# Designing a nanobody against a Paracoccus S4 domain protein

The target was an RNA-binding S4 domain-containing protein from Paracoccus, possibly just one domain of it.

Target sequence: MVETIRLDRWLCHARVFKTRSLAADRIAAGGIRVNGVPCRKPGQELRPGDVVTAAVPGGVRSLRMRAPGARRGPPAEARLLYDDLDAPAGDGAPAAPWPDEDED

Starting nanobody: QVQLVESGGGSAQPGGSLRLSCAVSGSISNIIYMGWFRQAPGKQRELVARIYIGNGGTNYADSVKGRFTISRDNGWNTVYLQSNSLKPEDSAVYYCNVVRFIPEGFRFKDYWGQGTQVTVSS

In silico complex, binder last:
């Protein structure tokens, strides 16, 4: 069974935005991509495995959806809804060259 | 500003292989992901493959899954597309794409190379 959810609702459930209205505004303004494609439809359906890239005040979040979630719950519940692709491999140096550290 | 230079295009026989490369220079901070798109005559440009900077997650078009592999160097200076088991329908101009986060306005900006032709003949 594949469960889907609107993009604006999922962004709220995942606590990317505080409210569904804020999520919809960011989507319409061009701050959201789904599977790398710009998306301006708040009602775009998401399914498990889709990757959402969102511009937020703290930078960029790239999240692979795991589940739609039943509600906007506390942070620990929200983190179960996605795999976080933001974190660089290794110790938080996303633009840092891996070859420099490996080869030196 | 980001500059993108593709190479590795050309002609191949069905079942053959090509390796595309894209050299990335300039302002490489805030790159979110890199990828390859292609466009055949009379068709819309379509995603081929993408790789995200964080965990290195990838996306592939269904039409190339299992045949094409995207990769990059650890410094994000070069992105590659290894294109195996080529078919005539893979013939297109292949474009390198880089996406940066633009903090002003919370937006993304696409950068595109000039494209490299891939031709698969029978």
């Amino acid at each position: 069974m594949v469960e889907t959810i609107r993009l604006d609702r999922w962004l709220c459930h995942a606590r990317v935005f505080k409210t569904r209205s804020l999520a919809a505004d960011r989507i319409a303004a061009g701050g959201i991509r789904v599977n790398g494609v710009p998306c301006r439809k708040p009602g775009q359906e998401l399914r498990p495995g889709d990757v959402v890239t969102a511009a937020v005040p703290g930078g960029v979040r790239s999240l692979r959806m795991r589940a739609p979630g039943a509600r906007r719950g506390p942070p620990a519940e929200a983190r179960l809804l996605y795999d976080d692709l933001d974190a660089p491999a290794g110790d938080g140096a996303p633009a840092a060259p891996w070859p420099d550290e490996d080869e030196d | 500003q980001v500059q993108l230079v593709e190479s590795g295009g050309g002609s191949a026989q069905p079942g053959g292989s090509l390796r595309l490369s894209c050299a990335v220079s300039g302002s490489i901070s805030n790159i979110i992901y890199m990828g390859w798109f292609r466009q055949a005559p009379g068709k819309q440009r379509e995603l081929v493959a993408r790789i995200y900077i964080g965990n290195g997650g990838t996306n592939y078009a269904d039409s190339v899954k299992g045949r094409f592999t995207i990769s990059r160097d650890n410094g994000w200076n070069t992105v590659y597309l290894q294109s195996n088991s080529l078919k005539p329908e893979d013939s297109a101009v292949y474009y390198c794409n880089v996406v940066r986060f633009i903090p002003e306005g919370f937006r993304f900006k696409d950068y595109w190379g000039q494209g490299t032709q891939v031709t698969v003949s029978s």

The site spanned the target strands bearing R33, V51, T53, A55 and V60, their neighboring loops, and helical R26. Numbering runs sequentially along each chain, without an antibody scheme. All structures and binding changes were computed rather than measured.

Each design was compared with the baseline, the best design up to that point. Substitutions always refer to the binder.

## I to F at position 32

I32, in CDR1, rested against target V60. With F, the predicted interaction was weaker than the baseline's. No reliable pose emerged, perhaps because the ring was too bulky, and I32 stayed.

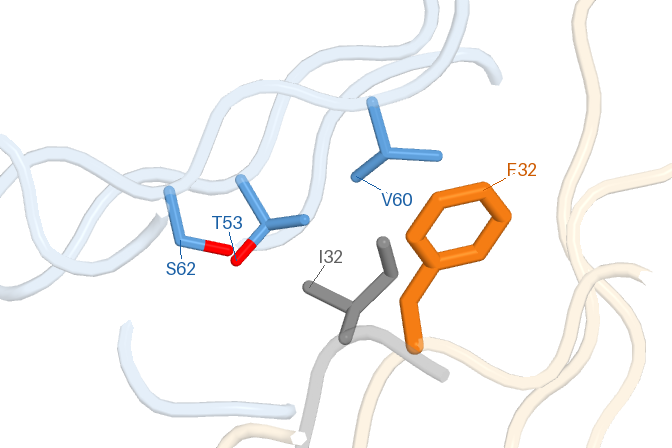
I to F at position 32 near target T53, V60 and S62, with the old side chain gray, the new one orange and target residues blue. Each close-up shows one of several predicted models, with close polar atoms joined by dashes; the text follows the consensus of the predictions, so the two can differ.

## V to M at position 99

V99, in CDR3, lay against target R33. With M, binding was likely to be better, and this became the baseline. M99 kept that contact, its flexible chain perhaps fitting the arginine's aliphatic stem more closely. Nearby, binder F106 traded target P57 for A55, and binder F101 left target G59.

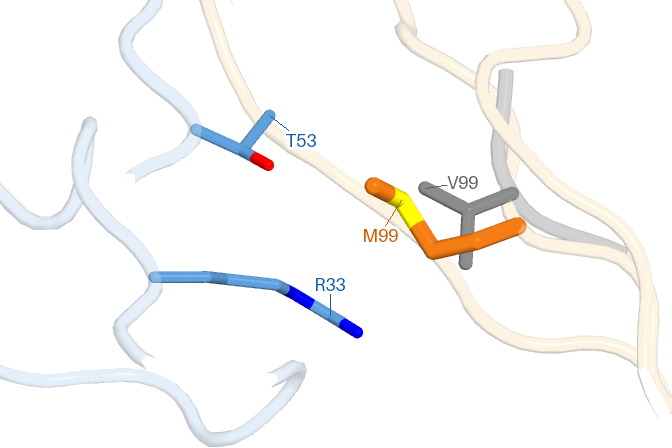
V to M at position 99 beside target R33 and T53.

## Y to L at position 52, R to T at 107, K to A at 109

Y52, in CDR2, covered target V51, S62 and L85. In CDR3, R107 had no stable contact and K109 grazed target R33. For predicted binding, the combination was highly detrimental and was dropped. It gave no dependable pose, and Y52 had the most packing to lose.

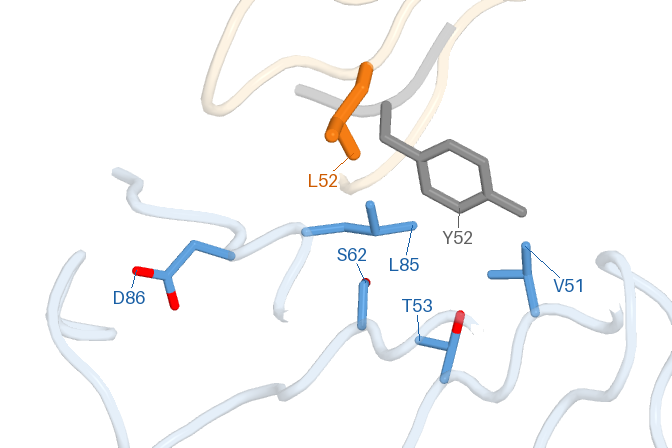
Y to L at position 52 amid target V51, T53, S62, L85 and D86.

## Y to L at position 52

Here only the tyrosine over target V51, S62 and L85 changed. The model suggested much worse binding, again without a credible pose, so Y52 stayed. This substitution could by itself explain the preceding result: branched leucine probably could not reproduce the ring's broad, flat surface.

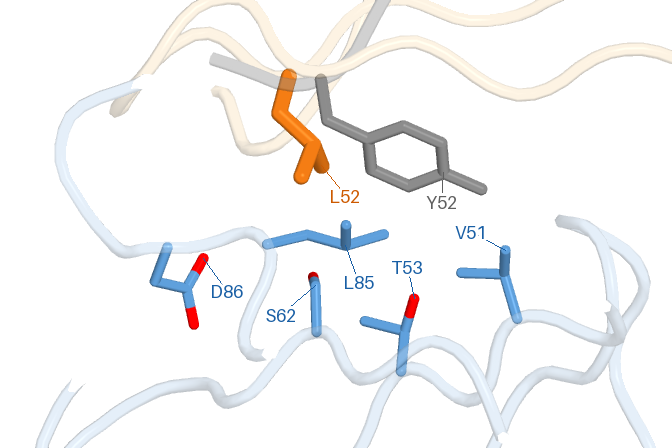
Y to L at position 52 with target V51, T53, S62, L85 and D86.

## R to W at position 50, Y to D at 52, F to L at 101

R50, in CDR2, brushed target N35 and G36, Y52 covered the V51 patch, and F101 met target A55 and V60. Predicted binding was far lower, and the baseline held. No pose was convincing. A charge on the largely nonpolar V51 patch may have been costly, though no substitution was isolated.

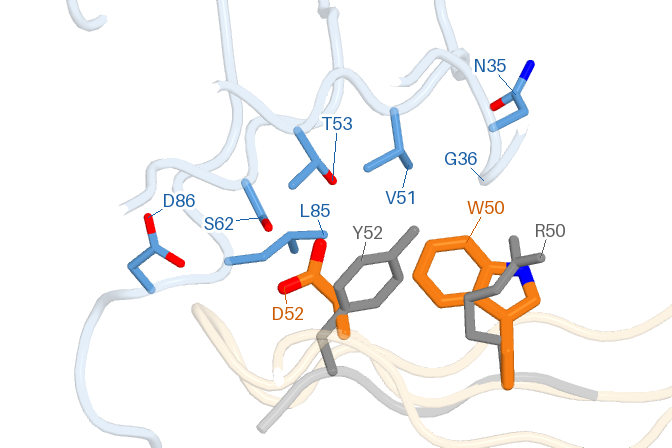
Y to D at position 52 and R to W at 50, overlaid on the baseline pose near target N35, G36, V51 and L85.

## Y to F at position 33, T to N at 58, D to S at 110

Y33 in CDR1 hydrogen-bonded to target R33, T58 in CDR2 made a backbone hydrogen bond with target R64, and D110 in CDR3 formed a salt bridge with R33. The modelled interaction was much weaker, and none was kept. The pose was uncertain, possibly because the arginine lost its polar partners together.

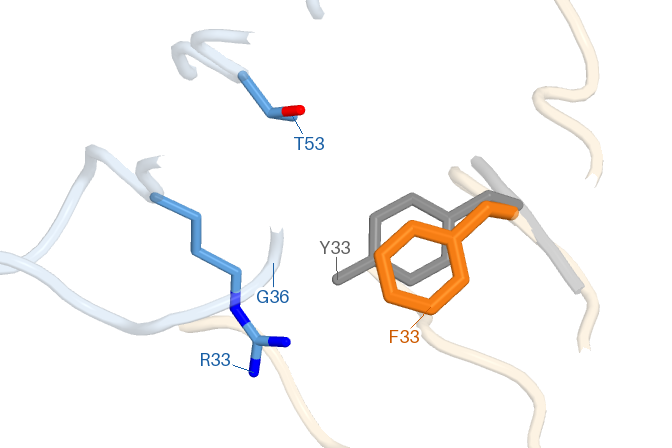
Y to F at position 33, overlaid on the baseline pose near target R33, G36 and T53.

## N to T at position 59

N59, in CDR2, only skimmed target V51 and R64. With T, binding was expected to improve, making this the baseline. T59 touched them just as lightly, while the pose shifted and binder N55 lost its backbone hydrogen bond with target A87. These contacts did not explain the gain.

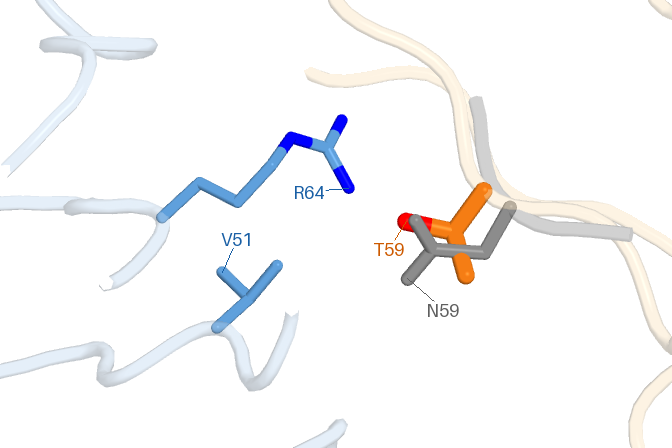
N to T at position 59 beside target V51 and R64.

## F to L at position 106

F106, in CDR3, leaned on target A55 and V56. The substitution was about neutral for predicted binding and was not adopted. L106 met target R26, V56 and P57, and binder F101 regained target G59. Either hydrophobic side chain apparently suited this edge.

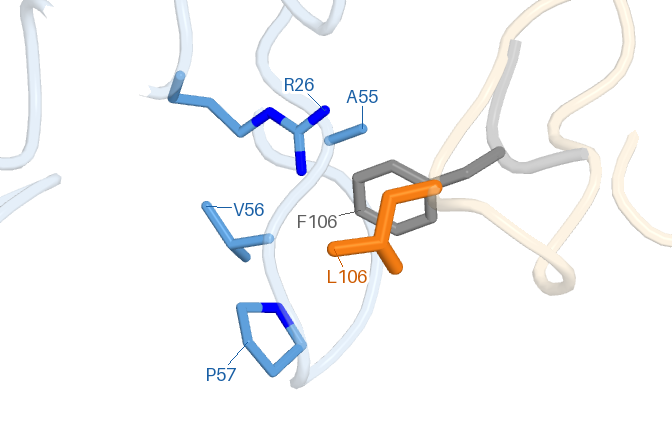
F to L at position 106 among target R26, A55, V56 and P57.

## M to E at position 99

M99 lay along target R33. With E, the model pointed to far poorer binding, and M99 remained. No trustworthy pose formed. Although glutamate can pair with arginine, this position probably needed nonpolar packing, and binder D110 already supplied a negative charge.

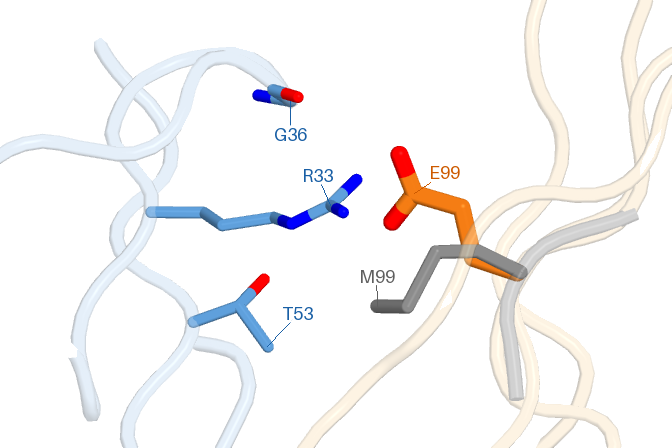
M to E at position 99, overlaid on the baseline pose near target R33, G36 and T53.

## F to L at position 106, K to A at 109

F106 contacted target A55 and V56, while K109 grazed target R33. Predicted binding was lower, so the pair was set aside. L106 met target V56 and P57, binder F101 reached G59, and A109 still grazed R33. Since L106 alone had been neutral, A109 seemed responsible, though the contacts showed no clear cause.

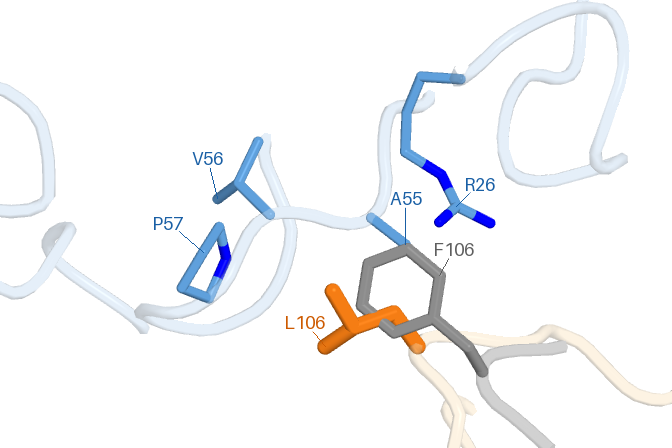
F to L at position 106 with target R26, A55, V56 and P57.

## Y to S at position 33, T to N at 59, R to T at 107

Y33 hydrogen-bonded to target R33, T59 skimmed target V51 and R64, and R107 had no lasting partner. The computed interaction was stronger, and all three substitutions entered the baseline.

S33 made no stable contact, but the pose shifted. The restored N59 hydrogen-bonded to the backbone of target G49 and packed against V51, while T107 bonded to the backbone of target G30. Binder F37, R50 and M99 gained packing with target V37, G36 and T53, respectively. Removing the bulky tyrosine may have let the binder settle, but the credit could not be divided.

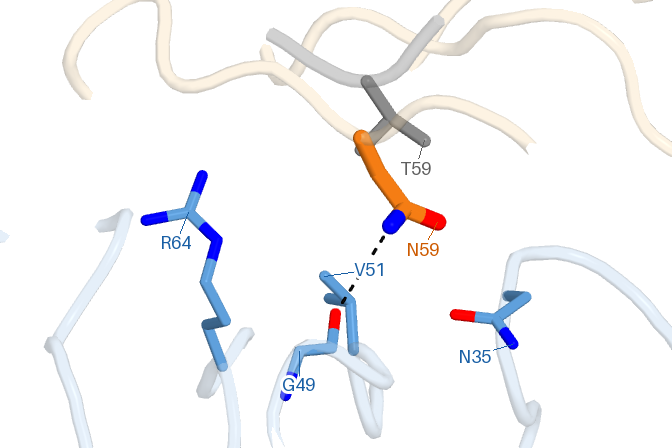
T to N at position 59 near target N35, G49, V51 and R64.

## N to E at position 55, N to L at 59, D to R at 110

N55, in CDR2, hydrogen-bonded to the backbone of target D84, L85 and A87 and packed against L85 and A89. N59 engaged target G49 and V51, and D110 paired with R33. Binding was likely to be much poorer, so the baseline stood. No pose was reliable, plausibly because hydrogen bonds were lost and R110 repelled target R33.

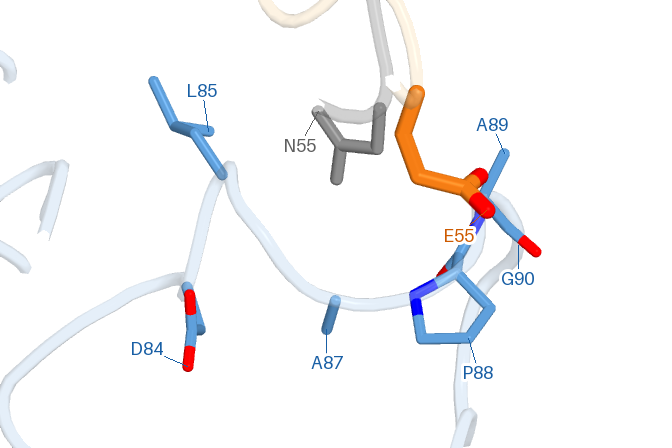
N to E at position 55, overlaid on the baseline pose near target D84, L85, A87 and A89.

## M to R at position 99, F to Y at 106

M99 touched target R33 and T53, and F106 touched target A55, V56 and P57. The pair was strongly detrimental to predicted binding and was discarded. The pose was unresolved. A charge at 99 was again suspect, although the added hydroxyl at 106 may have contributed.

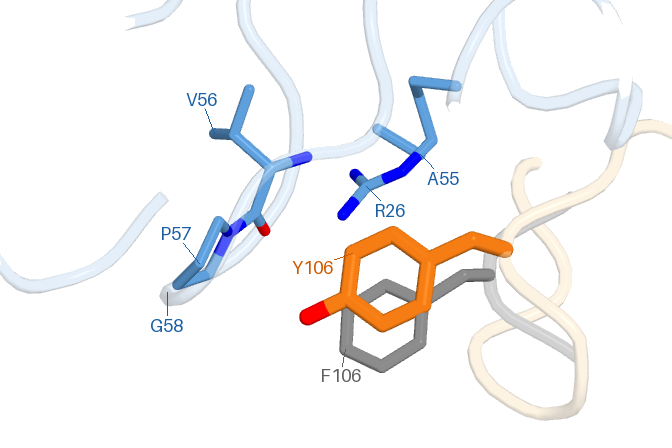
F to Y at position 106, overlaid on the baseline pose near target R26, A55, V56 and P57.

## N to R at position 55, T to L at 107, F to Q at 108

N55 held the target's L85 loop, T107 bonded to target G30, and F108 in CDR3 nestled among target G31, R33, T53, A55 and V60. The model indicated far worse binding, and the baseline was retained. No dependable pose appeared. Losing the central ring was a plausible cause, but was not tested alone.

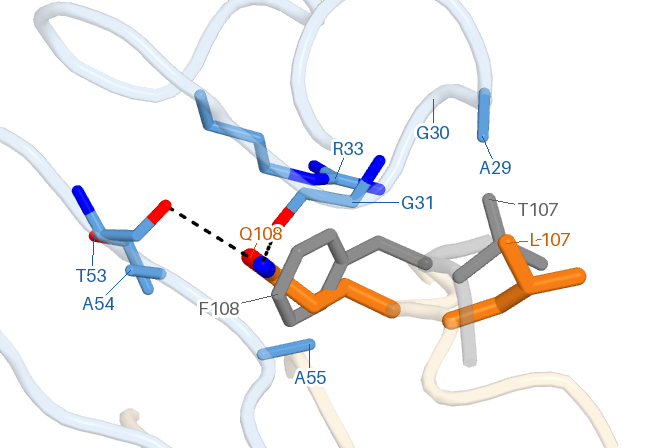
F to Q at position 108 and T to L at 107 near target G30, G31, R33, T53 and A55.

## D to Y at position 110

D110 formed the salt bridge with target R33. With Y, predicted binding was far lower, and D110 stayed. The model found no convincing pose. Every design that replaced this aspartate fared similarly, suggesting that the charge pair anchored CDR3.

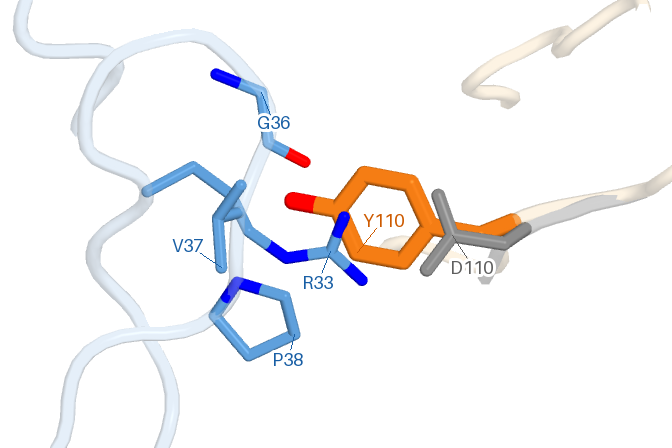
D to Y at position 110, overlaid on the baseline pose near target R33, G36, V37 and P38.

## F to L at position 106, K to A at 109, on the S33 baseline

F106 now rested on target A55, V56 and P57, while K109 still grazed R33. The predicted interaction was stronger, and both substitutions were carried forward. L106 packed against target V56 and P57 and made a backbone hydrogen bond with R26, while A109 stayed peripheral. The shifted pose may have allowed that bond, which would explain why the same pair had fared differently before.

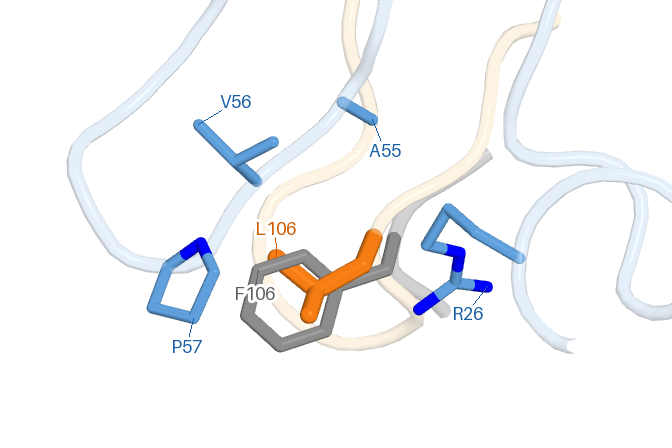
F to L at position 106 alongside target R26, A55, V56 and P57.

## I to V at position 32, Y to S at 52, N to E at 55

I32 touched target V60, Y52 covered the V51 patch, and N55 held the L85 loop. Binding was expected to be poorer, and the baseline was kept. V32 still met target V60, but S52 only brushed D86 and E55 only brushed L85. Binder F37 and L106 also lost target V37 and V56, respectively. The loosened CDR2 grip probably accounted for the decline.

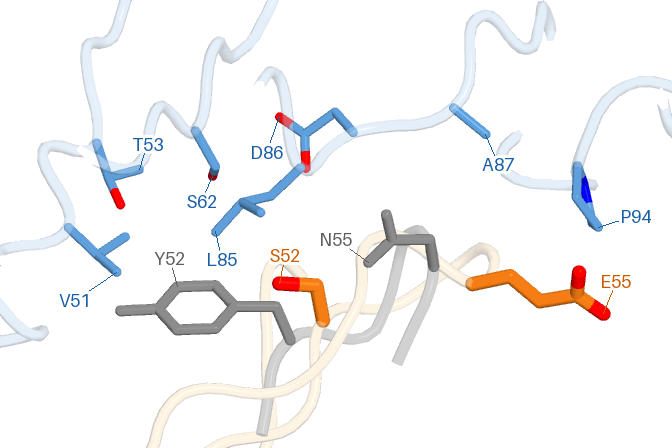
N to E at position 55 and Y to S at 52 near target V51, S62, L85, D86 and A87.

## The final design and what the target wants

The best design differed from the start by S33, M99, L106, T107 and A109. It was predicted to bind far better, with a confidently modelled interface.

Final nanobody: QVQLVESGGGSAQPGGSLRLSCAVSGSISNIISMGWFRQAPGKQRELVARIYIGNGGTNYADSVKGRFTISRDNGWNTVYLQSNSLKPEDSAVYYCNVMRFIPEGLTFADYWGQGTQVTVSS

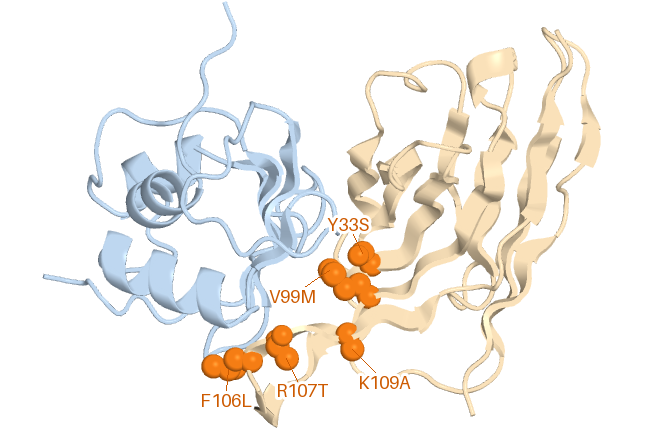
The final complex, with the target pale blue, the binder pale orange and side chains that differ from the start as orange spheres.

The predictions favored two main contact regions. In CDR3, D110 supplied an acid for target R33, M99 offered an uncharged chain over R33 and T53, and F101 and F108 covered the A55 and V60 surface, though neither ring was tested alone. In CDR2, aromatic Y52 spanned target V51, S62 and L85, while N55 provided a compact amide for the loop backbone.

Around these, the predictions favored aliphatic I32 against target V60, a hydrophobic residue at 106 for V56 and P57, and small polar residues at 59 and 107. S33, T107 and A109 helped only as parts of combinations, and the preferences at 59, 106 and 109 depended on the surrounding design. The changes to avoid were a bulky ring at 32, loss of the ring at 52, a charge at 99 and probably at 55, and removal of the acid at 110.